# An antibody against a YCII-related domain, one mutant at a time

A proline, the first of a back-to-back pair in a surface loop, is the landmark of this site on a YCII-related domain-containing protein from Cladophialophora. Nearby lies a helical stretch rich in glutamate and arginine. The binder was an antibody Fv. All structures and outcomes here were computed by a prediction model, and real binding may differ.

Target, possibly one domain of the protein: MASSISEYLVVIPDFANVPPEVRAEARPIHLREIQPLVDAKVVVMGGALLSRVPQPGEPPAVNGSVMMVQMESADAVRQRLESDVYHKKAIWDLDKAQIILIKCGFRTPL

Starting antibody: VH: EVQLVESGGGLVQPGGSLRLSCAASGFTLRKYRMHWVRQAPGKGLEWVASIWPRDGDTSYADSVKGRFTISADTSKNTAYLQMNSLRAEDTAVYYCARNTFHEDSGYYSNALGYWGQGTLVTVSS VL: DIQMTQSPSSLSASVGDRVTITCRASQSIFDELAWYQQKPGKAPKLLIYSADYLQSGVPSRFSGSRSGTDFTLTISSLQPEDFATYYCQQGFDYPRTFGQGTKVEIK

Computed backbone of the complex, before any changes:
């Protein structure tokens, strides 16, 4: 019998003092790793956590990640997070991650 | 002040070799991905190679693989492009460039925010 | 390799005109797109990074936008100093690739 799929909001802070060049060099790898999950509609939203509201023209002050993930369990979600380059490079503080069961009511495209 | 100064360009015959240098000042080379980008006379920009000196990760355009080698000497704060087996189509101005860091936000960008003045390499028989 | 298709190849415009240059990626590059300005005999200058963020010191008449794999550079009111060739570049994957360039000339 196939496992039922649930929807999780995933909020992952970075470790303090992650060098921004390490995060930025890892980002293309992270995006390539995520792409198959986006194509399969396993990951249906993704973005960065910001530490403050940017002023006009100011680039974002990134301090973490957010995703909406469709998987069979929170444990499956955590296992996927542990395989990510952001975990392997000590960017994500997974001990502080929140994996929150949700039901999405609507999403609008970017 | 971030500065990049290329040197080592010149006239060379086909099949010859040349080594370009990119002397960096105002930042620590180890922390930033460095690139070589070239532009043939009257033509567009072509990315050639990059190196991340922190771990020695390198990448090359297909047109130069096996012939060119990018390297960095962090003790001299200098990146290099060793060009072997040169061809006429390698004739170009060669720029070194660095990824961008935005101090206000701490945002490191893959865009090339800093460029040298370029050095001309002419490959002619 | 990711192909960057830039259009138009050239355009003529008057001071004060709104100018739009487009660049299409052959696959998803997310927001990893930069725009550069290059004047004759000089190195390129970064204008826009991450698709729509303005580089420090660049006039606010320049802006970038994204729709899927289509990217746009807009100059809201062309100035005499904006004569140049403009290039897009993807920063998502290796090899890095540029569009072929758009030459902007005064009418």
């Amino acid at each position: 019998m196939a496992s039922s799929i649930s929807e999780y909001l995933v909020v992952i802070p970075d470790f303090a003092n992650v060098p921004p060049e390490v995060r930025a060099e890892a980002r293309p790898i992270h995006l390539r790793e995520i792409q198959p999950l986006v194509d399969a509609k396993v990951v249906v939203m993704g973005g960065a956590l910001l530490s403050r509201v940017p002023q006009p023209g100011e680039p974002p002050a990134v301090n973490g990640s957010v995703m909406m993930v469709q998987m069979e369990s929170a444990d499956a979600v955590r296992q996927r997070l542990e395989s990510d380059v952001y975990h392997k490079k000590a960017i994500w503080d997974l001990d502080k991650a929140q994996i929150i069961l949700i039901k999405c009511g609507f999403r609008t495209p970017l | 002040e971030v500065q990049l100064v290329e040197s080592g360009g010149g006239l060379v015959q086909p099949g010859g070799s040349l080594r370009l240098s990119c002397a960096a000042s105002g930042f620590t080379l180890r922390k930033y991905r460095m690139h070589w980008v070239r532009q043939a006379p009257g033509k567009g920009l072509e990315w050639v190679a990059s190196i991340w000196p922190r771990d020695g990760d390198t990448s090359y355009a297909d047109s130069v693989k096996g012939r060119f080698t990018i390297s960095a000497d962090t003790s001299k704060n200098t990146a290099y492009l060793q060009m072997n087996s040169l061809r006429a189509e390698d004739t170009a101005v060669y720029y070194c460039a660095r990824n961008t860091f935005h101090e206000d936000s701490g945002y490191y960008s893959n865009a090339l925010g800093y460029w040298g003045q370029g050095t001309l390499v002419t490959v002619s028989s | 390799d990711i192909q960057m298709t830039q259009s138009p190849s050239s355009l003529s415009a008057s001071v004060g005109d709104r100018v739009t240059i487009t660049c299409r990626a052959s696959q998803s590059i997310f927001d990893e797109l930069a725009w550069y300005q290059q004047k004759p005999g000089k190195a390129p200058k970064l204008l826009i990074y991450s698709a729509d963020y303005l580089q420090s010191g660049v006039p606010s008449r320049f802006s970038g936008s994204r729709s899927g794999t289509d990217f746009t550079l807009t100059i809201s009111s062309l100035q005499p100093e904006d004569f140049a060739t403009y290039y897009c570049q993807q920063g998502f994957d290796y090899p890095r690739t540029f569009g072929q360039g758009t030459k902007v000339e005064i009418k």

Numbering is sequential along each chain. Antibody residues are marked heavy or light, and all others belong to the target. Each mutant was made from, and compared with, the best design so far.

## 1. Heavy Y108W, light F30R

Heavy Tyr108, in CDR-H3, lay against Pro20, Glu21, Ala24 and Glu25, while light Phe30, in CDR-L1, covered Leu31 and Gln35. Replacing both sent computed binding far down. The mutant could not be placed reliably on the target. Extra bulk against the helix or a charge beside leucine could have been responsible.

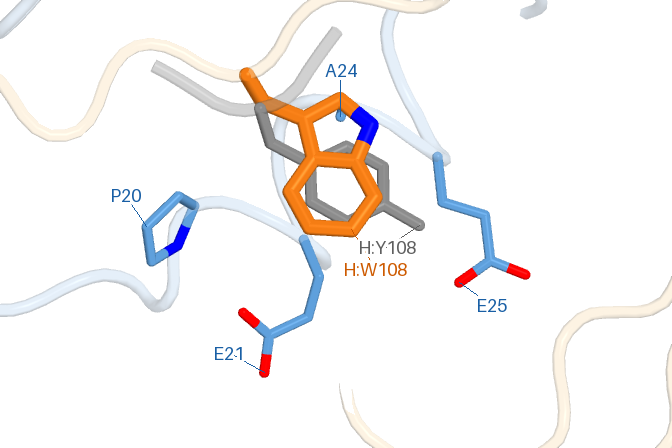
Heavy Y108W, old side chain gray and new orange, with target Pro20, Glu21, Ala24 and Glu25 in blue. These views use one predicted model apiece and draw its polar contacts as dashes; the text counts only contacts that most of the models share.

## 2. Heavy S105E, light S28R and F30I

Heavy Ser105, in CDR-H3, rested on Pro59 and Ala61. In CDR-L1, light Ser28 grazed Gln35 and light Phe30 met Leu31 and Gln35. The mutant came out far behind in the prediction, with no dependable bound structure. Glutamate may have suited the nonpolar loop poorly, and isoleucine lacks phenylalanine's broad face.

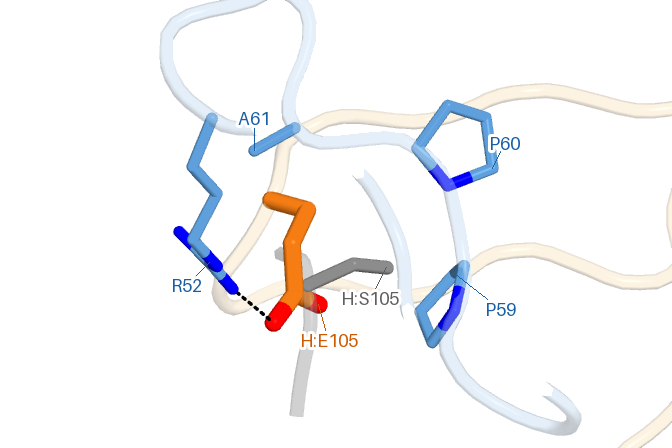
Heavy S105E with target Arg52, Pro59, Pro60 and Ala61.

## 3. Heavy D104W and S105V

In CDR-H3, heavy Asp104 had a backbone hydrogen bond with Arg52, and heavy Ser105 touched Pro59 and Ala61. Predicted binding was essentially unchanged, so the starting design stayed. Heavy Trp104 found no lasting partner, while heavy Val105 kept serine's contacts. The lost hydrogen bond was apparently dispensable or compensated.

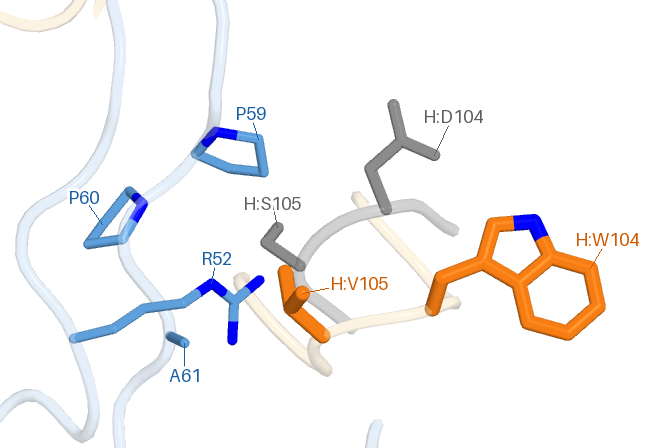
Heavy S105V and D104W with target Arg52, Pro59, Pro60 and Ala61.

## 4. Heavy W52F, S105Y and Y107W

Heavy Trp52, in CDR-H2, leaned on Glu25. In CDR-H3, heavy Ser105 touched Pro59 and Ala61, and heavy Tyr107 touched Pro59 and Pro60. Computed binding went up, and this became the best design so far.

Heavy Tyr105 stretched along Glu58 through Ala61, hydrogen-bonded to Arg52 and Glu58, and paired its backbone with that of Val62. Heavy Trp107 covered Pro60 and Val62, and heavy Phe52 reached both Glu21 and Glu25. Elsewhere, light Gly68 gained a backbone hydrogen bond with Leu110, while light Phe92 lost one with Arg32. Aromatic faces pack well against proline rings, a plausible source of the gain, although no mutation was tested alone.

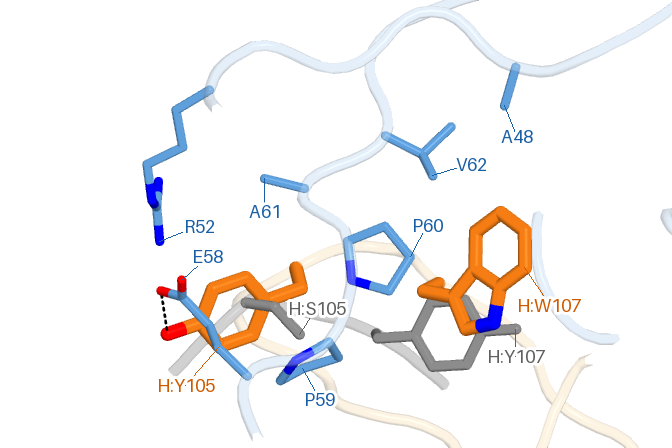
Heavy S105Y and Y107W with target Arg52 and Glu58 through Val62.

## 5. Heavy H102G and Y105D, light D93G

Heavy His102, in CDR-H3, sat on Pro59, heavy Tyr105 lined the same loop, and light Asp93, in CDR-L3, brushed Arg32. Predicted binding was much weaker, and no trustworthy complex emerged. Removing both rings from Pro59 probably cost packing, and aspartate introduced a charge near acidic Glu58.

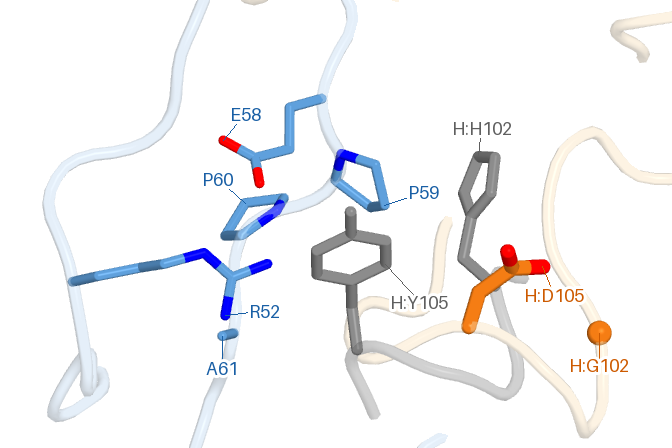
Heavy Y105D and H102G with target Arg52 and Glu58 through Ala61.

## 6. Heavy F52I, light F92I and D93I

Heavy Phe52 spanned Glu21 and Glu25. In CDR-L3, light Phe92 rested on Leu31 and light Asp93 skimmed Arg32. With isoleucine at all three, the mutant scored far below the best design so far.

Heavy Ile52 kept only Glu25, light Ile92 still met Leu31, and light Ile93 made no steady contact. Light Phe30 lost Val38, and heavy Tyr105 lost its hydrogen bond to Arg52. Branched side chains seemingly covered the helical surface less well than flat rings.

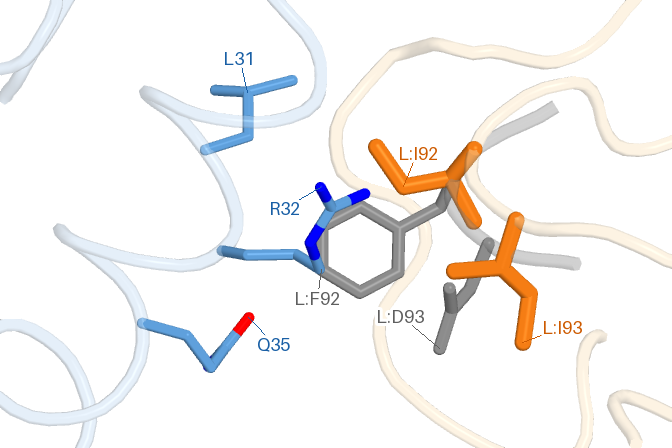
Light F92I and D93I with target Leu31, Arg32 and Gln35.

## 7. Heavy H102G, G106Y and Y108L

Within CDR-H3, heavy His102 contacted Pro59, heavy Gly106 passed close to Pro20, Arg23 and Val62, and heavy Tyr108 lay on Ala24. Computed binding dropped steeply, leaving the binding mode uncertain. Tyrosine may have been too large for glycine's place, but the rings lost on either side could also explain the drop.

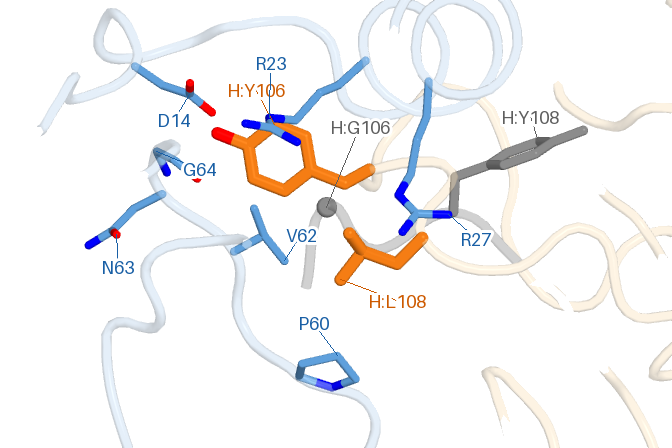
Heavy Y108L and G106Y, overlaid on the earlier design's pose, with target residues including Arg23, Arg27, Pro60 and Val62.

## 8. Heavy F52P and R54S, light Y53F

In CDR-H2, heavy Phe52 covered Glu21 and Glu25, and heavy Arg54 formed a salt bridge with Glu21. Light Tyr53, in CDR-L2, met Pro54 and Pro60. This combination came out behind in the prediction.

Light Phe53 kept both prolines, but heavy Pro52 hardly reached Glu25 and heavy Ser54 had no stable partner. Heavy Pro53 picked up Glu25, while heavy Lys31 lost Glu21. Thinner coverage of Glu21 was a likely cause.

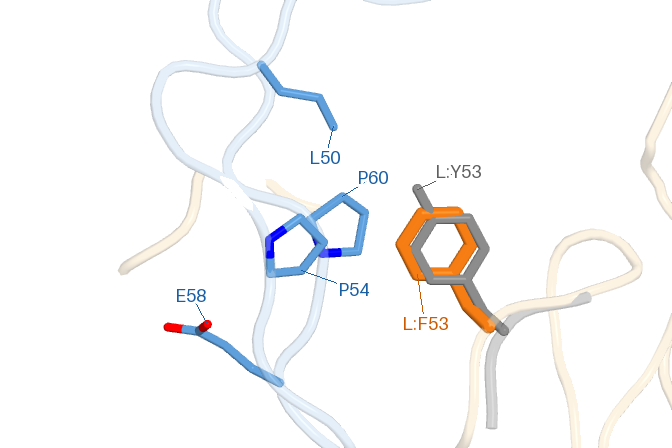
Light Y53F with target Leu50, Pro54, Glu58 and Pro60.

## 9. Heavy F52E, light L54T and F92Y

Heavy Phe52 lay across Glu21 and Glu25, light Leu54 in CDR-L2 grazed Gly57, and light Phe92 touched Leu31. Predicted binding was far weaker.

Light Tyr92 kept Leu31 and added a hydrogen bond to Gln35, and light Thr54 still grazed Gly57. Heavy Glu52, however, lost steady contact, plausibly repelled by the target's glutamates. A new hydrogen bond did not ensure a better design.

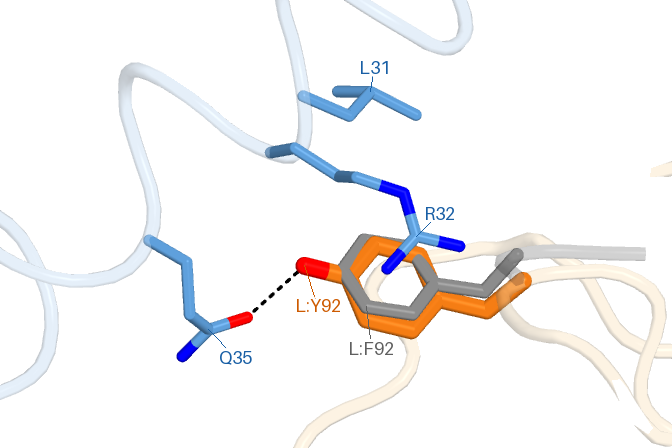
Light F92Y with target Leu31, Arg32 and Gln35.

## 10. Light E32Q, L54Q and Q55S

Light Glu32, in CDR-L1, formed a salt bridge with Arg27 and touched Leu31. Light Leu54 and light Gln55 only skirted Gly57. Computed binding went down.

Light Gln32 retained Leu31 but lost the salt bridge, while the other two positions stayed marginal. Since glutamine has nearly glutamate's shape, the missing charge was the likeliest explanation.

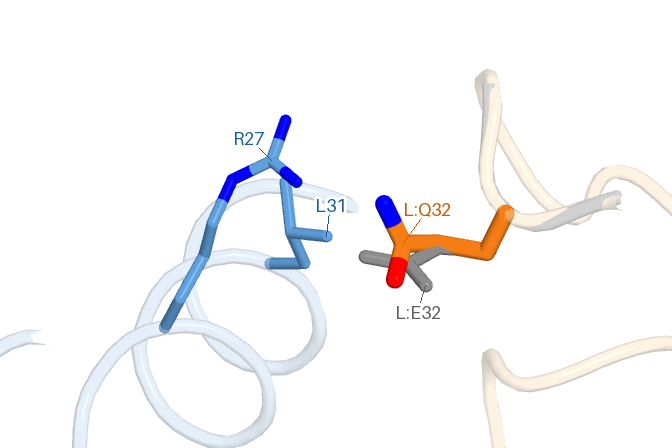
Light E32Q with target Arg27 and Leu31.

## 11. Heavy Y108R, light D93Y

Heavy Tyr108 rested on Ala24, and light Asp93 made slight contact with Arg32. The mutant fell far behind in the prediction.

Heavy Arg108 touched Glu21 and Ala24 and even formed a salt bridge with Glu25, while light Tyr93 only brushed Arg32. Light Phe92 regained its backbone hydrogen bond, but light Phe30 lost Val38 and light Gly68 lost Leu110. The new ion pair may not have offset a disturbed fit along the light chain.

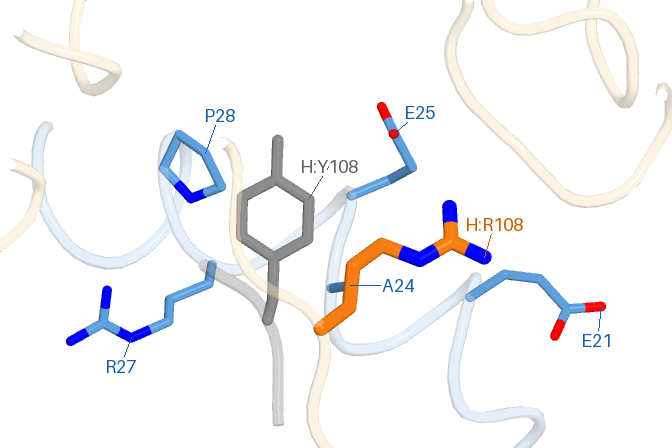
Heavy Y108R with target Glu21, Ala24, Glu25, Arg27 and Pro28.

## 12. Heavy F101W, light R96Y

Heavy Phe101, in CDR-H3, sat against Pro20 and Glu21, whereas light Arg96, in CDR-L3, had no regular target contact. Predicted binding was stronger, and both mutations were carried forward.

Heavy Trp101 kept the same partners, and light Tyr96 likewise stayed off the target. Heavy Tyr105 lost its hydrogen bond to Arg52, so that bond was apparently not essential. The contacts left the gain unexplained, though the larger ring may have buried more surface.

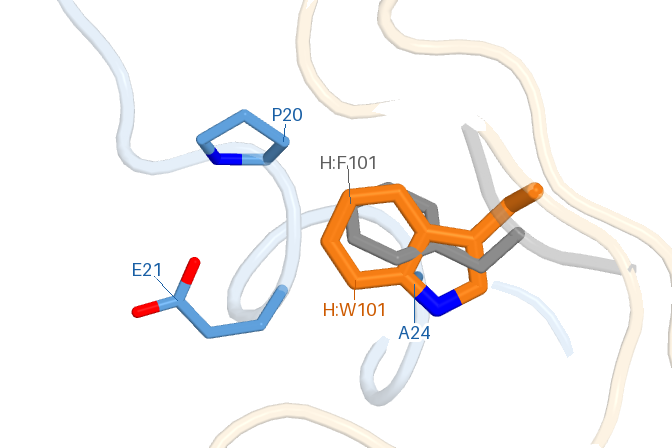
Heavy F101W with target Pro20, Glu21 and Ala24.

## 13. Heavy G106I, light Y49E and Y53F

Heavy Gly106 barely reached Arg23 and Val62. Light Tyr49, a framework residue, lay on Pro59, and light Tyr53 on Pro60. The mutant scored below the best design so far.

Heavy Ile106 met Pro20 and Arg23, but heavy Tyr105 lost its backbone pairing with Val62. Light Glu49 lost steady contact, and light Phe53 shifted to Glu58 and Pro59. Crowding within CDR-H3 or trading a ring for a charge could have loosened the hold on the loop.

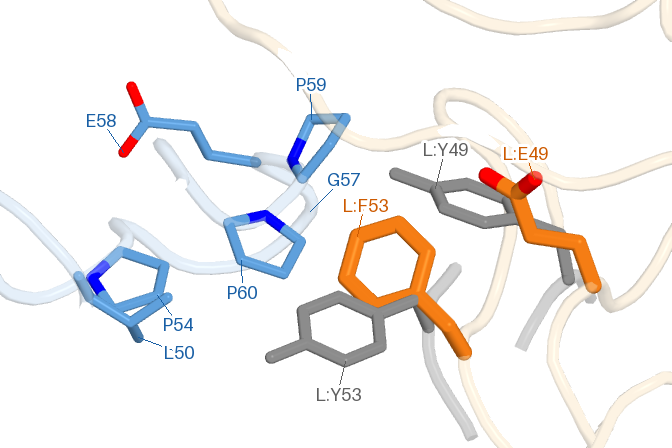
Light Y53F and Y49E with target Pro54 and Gly57 through Pro60.

## 14. Heavy Y105R, light Y53S

Heavy Tyr105 touched Arg52 and Glu58 through Ala61, with hydrogen bonds to Glu58 and the Val62 backbone. Light Tyr53 covered Pro60. Computed binding went sharply down.

Heavy Arg105 kept only Pro59, forming no salt bridge with Glu58, and light Ser53 made no lasting contact. Stripping these rings from the proline loop probably explained the loss.

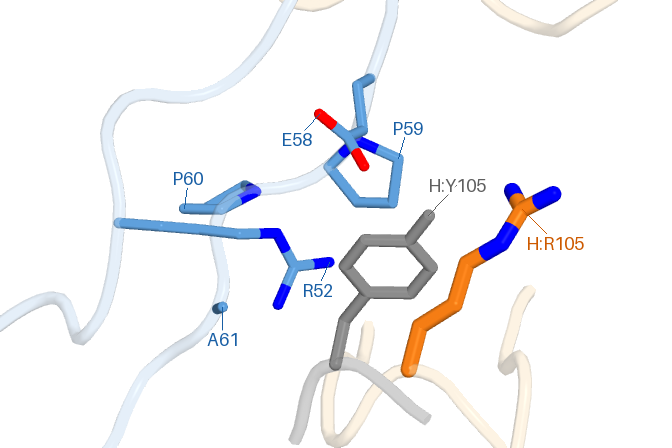
Heavy Y105R with target Arg52 and Glu58 through Ala61.

## 15. Heavy F52G and R54K, light Y53N

Heavy Phe52 contacted Glu21 and Glu25, heavy Arg54 paired with Glu21, and light Tyr53 lay against Pro60. Predicted binding was weaker.

Heavy Gly52 lost both glutamates, although heavy Pro53 reached Glu25. Heavy Lys54 only grazed Glu21 despite its positive charge, and light Asn53 scarcely touched Pro60. Reduced packing on both helix and loop was the probable cost.

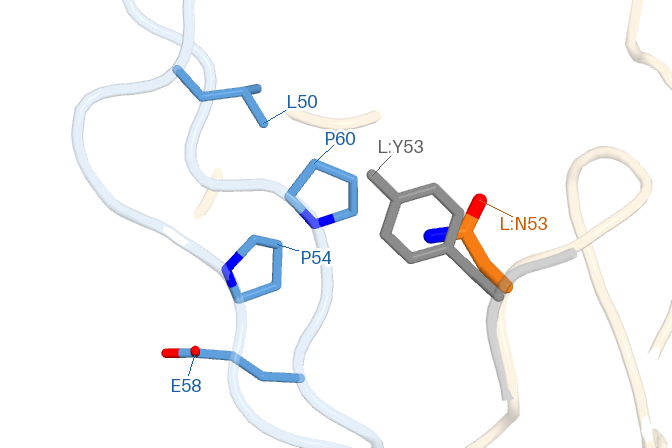
Light Y53N with target Leu50, Pro54, Glu58 and Pro60.

## 16. Heavy R54M, E103G and N110Q

Heavy Arg54 held its salt bridge with Glu21. In CDR-H3, heavy Glu103 brushed Pro20 and heavy Asn110 brushed Pro28. The mutant came out ahead in the prediction and was kept.

Heavy Met54 packed against Glu21 without a salt bridge, and heavy Gly103 remained peripheral. Heavy Gln110, one carbon longer than asparagine, hydrogen-bonded to the Ala24 backbone and rested on Pro28. Heavy Asp57 no longer sat near the like-charged Glu25, and light Phe92 recovered its backbone hydrogen bond with Arg32. Any of these could have contributed.

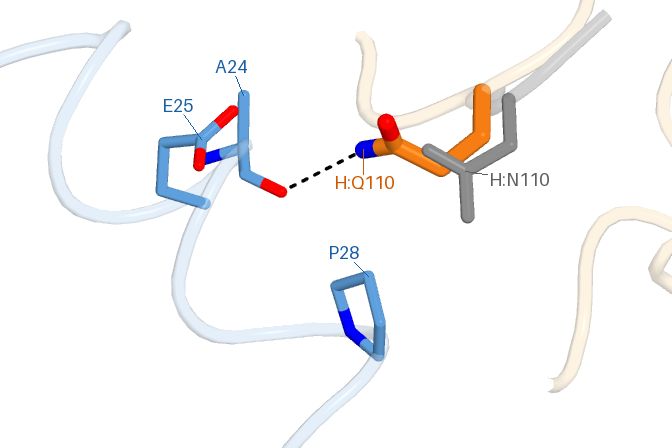
Heavy N110Q with target Ala24, Glu25 and Pro28.

## The resulting design

Mutant 16 was the best overall, with a confidently modelled interface and far stronger predicted binding than the start. It carried heavy W52F, R54M, F101W, E103G, S105Y, Y107W and N110Q, plus light R96Y.

Final antibody: VH: EVQLVESGGGLVQPGGSLRLSCAASGFTLRKYRMHWVRQAPGKGLEWVASIFPMDGDTSYADSVKGRFTISADTSKNTAYLQMNSLRAEDTAVYYCARNTWHGDYGWYSQALGYWGQGTLVTVSS VL: DIQMTQSPSSLSASVGDRVTITCRASQSIFDELAWYQQKPGKAPKLLIYSADYLQSGVPSRFSGSRSGTDFTLTISSLQPEDFATYYCQQGFDYPYTFGQGTKVEIK

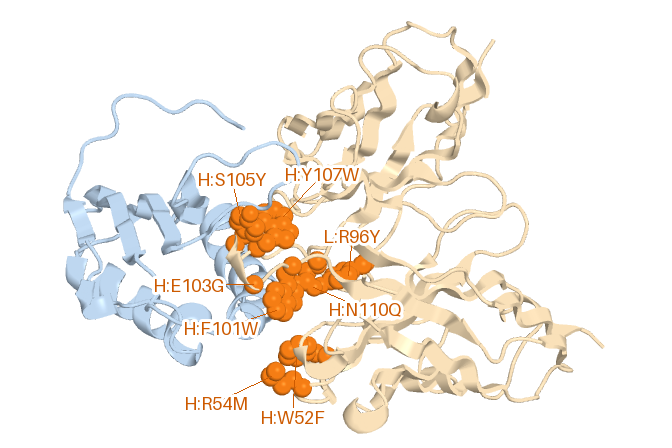
The final complex, target pale blue and binder pale orange, with side chains changed from the start as orange spheres.

## What this target wants

Because mutations came in groups, preferences at single positions remain inferences. The predictions favored rings around the Pro59–Pro60 loop: heavy His102, Tyr105 and Trp107, and light Tyr49 and Tyr53. On the helical surface they favored heavy Phe52, Trp101 and Tyr108 around Pro20 through Glu25, and light Phe30 and Phe92 over Leu31. At heavy 54, keeping contact with Glu21 seemed to matter more than charge.

The favored polar contacts were light Asp31 and Glu32 with Arg27, light Asp93 with Arg32, heavy Arg33 with Glu25, and heavy Gln110 with the Ala24 backbone.

The predictions disfavored mutants that replaced interface rings with small, branched or charged side chains, notably at heavy 52, 105 and 108. Mutants that filled in heavy Gly106 or neutralized light Glu32 also fared worse.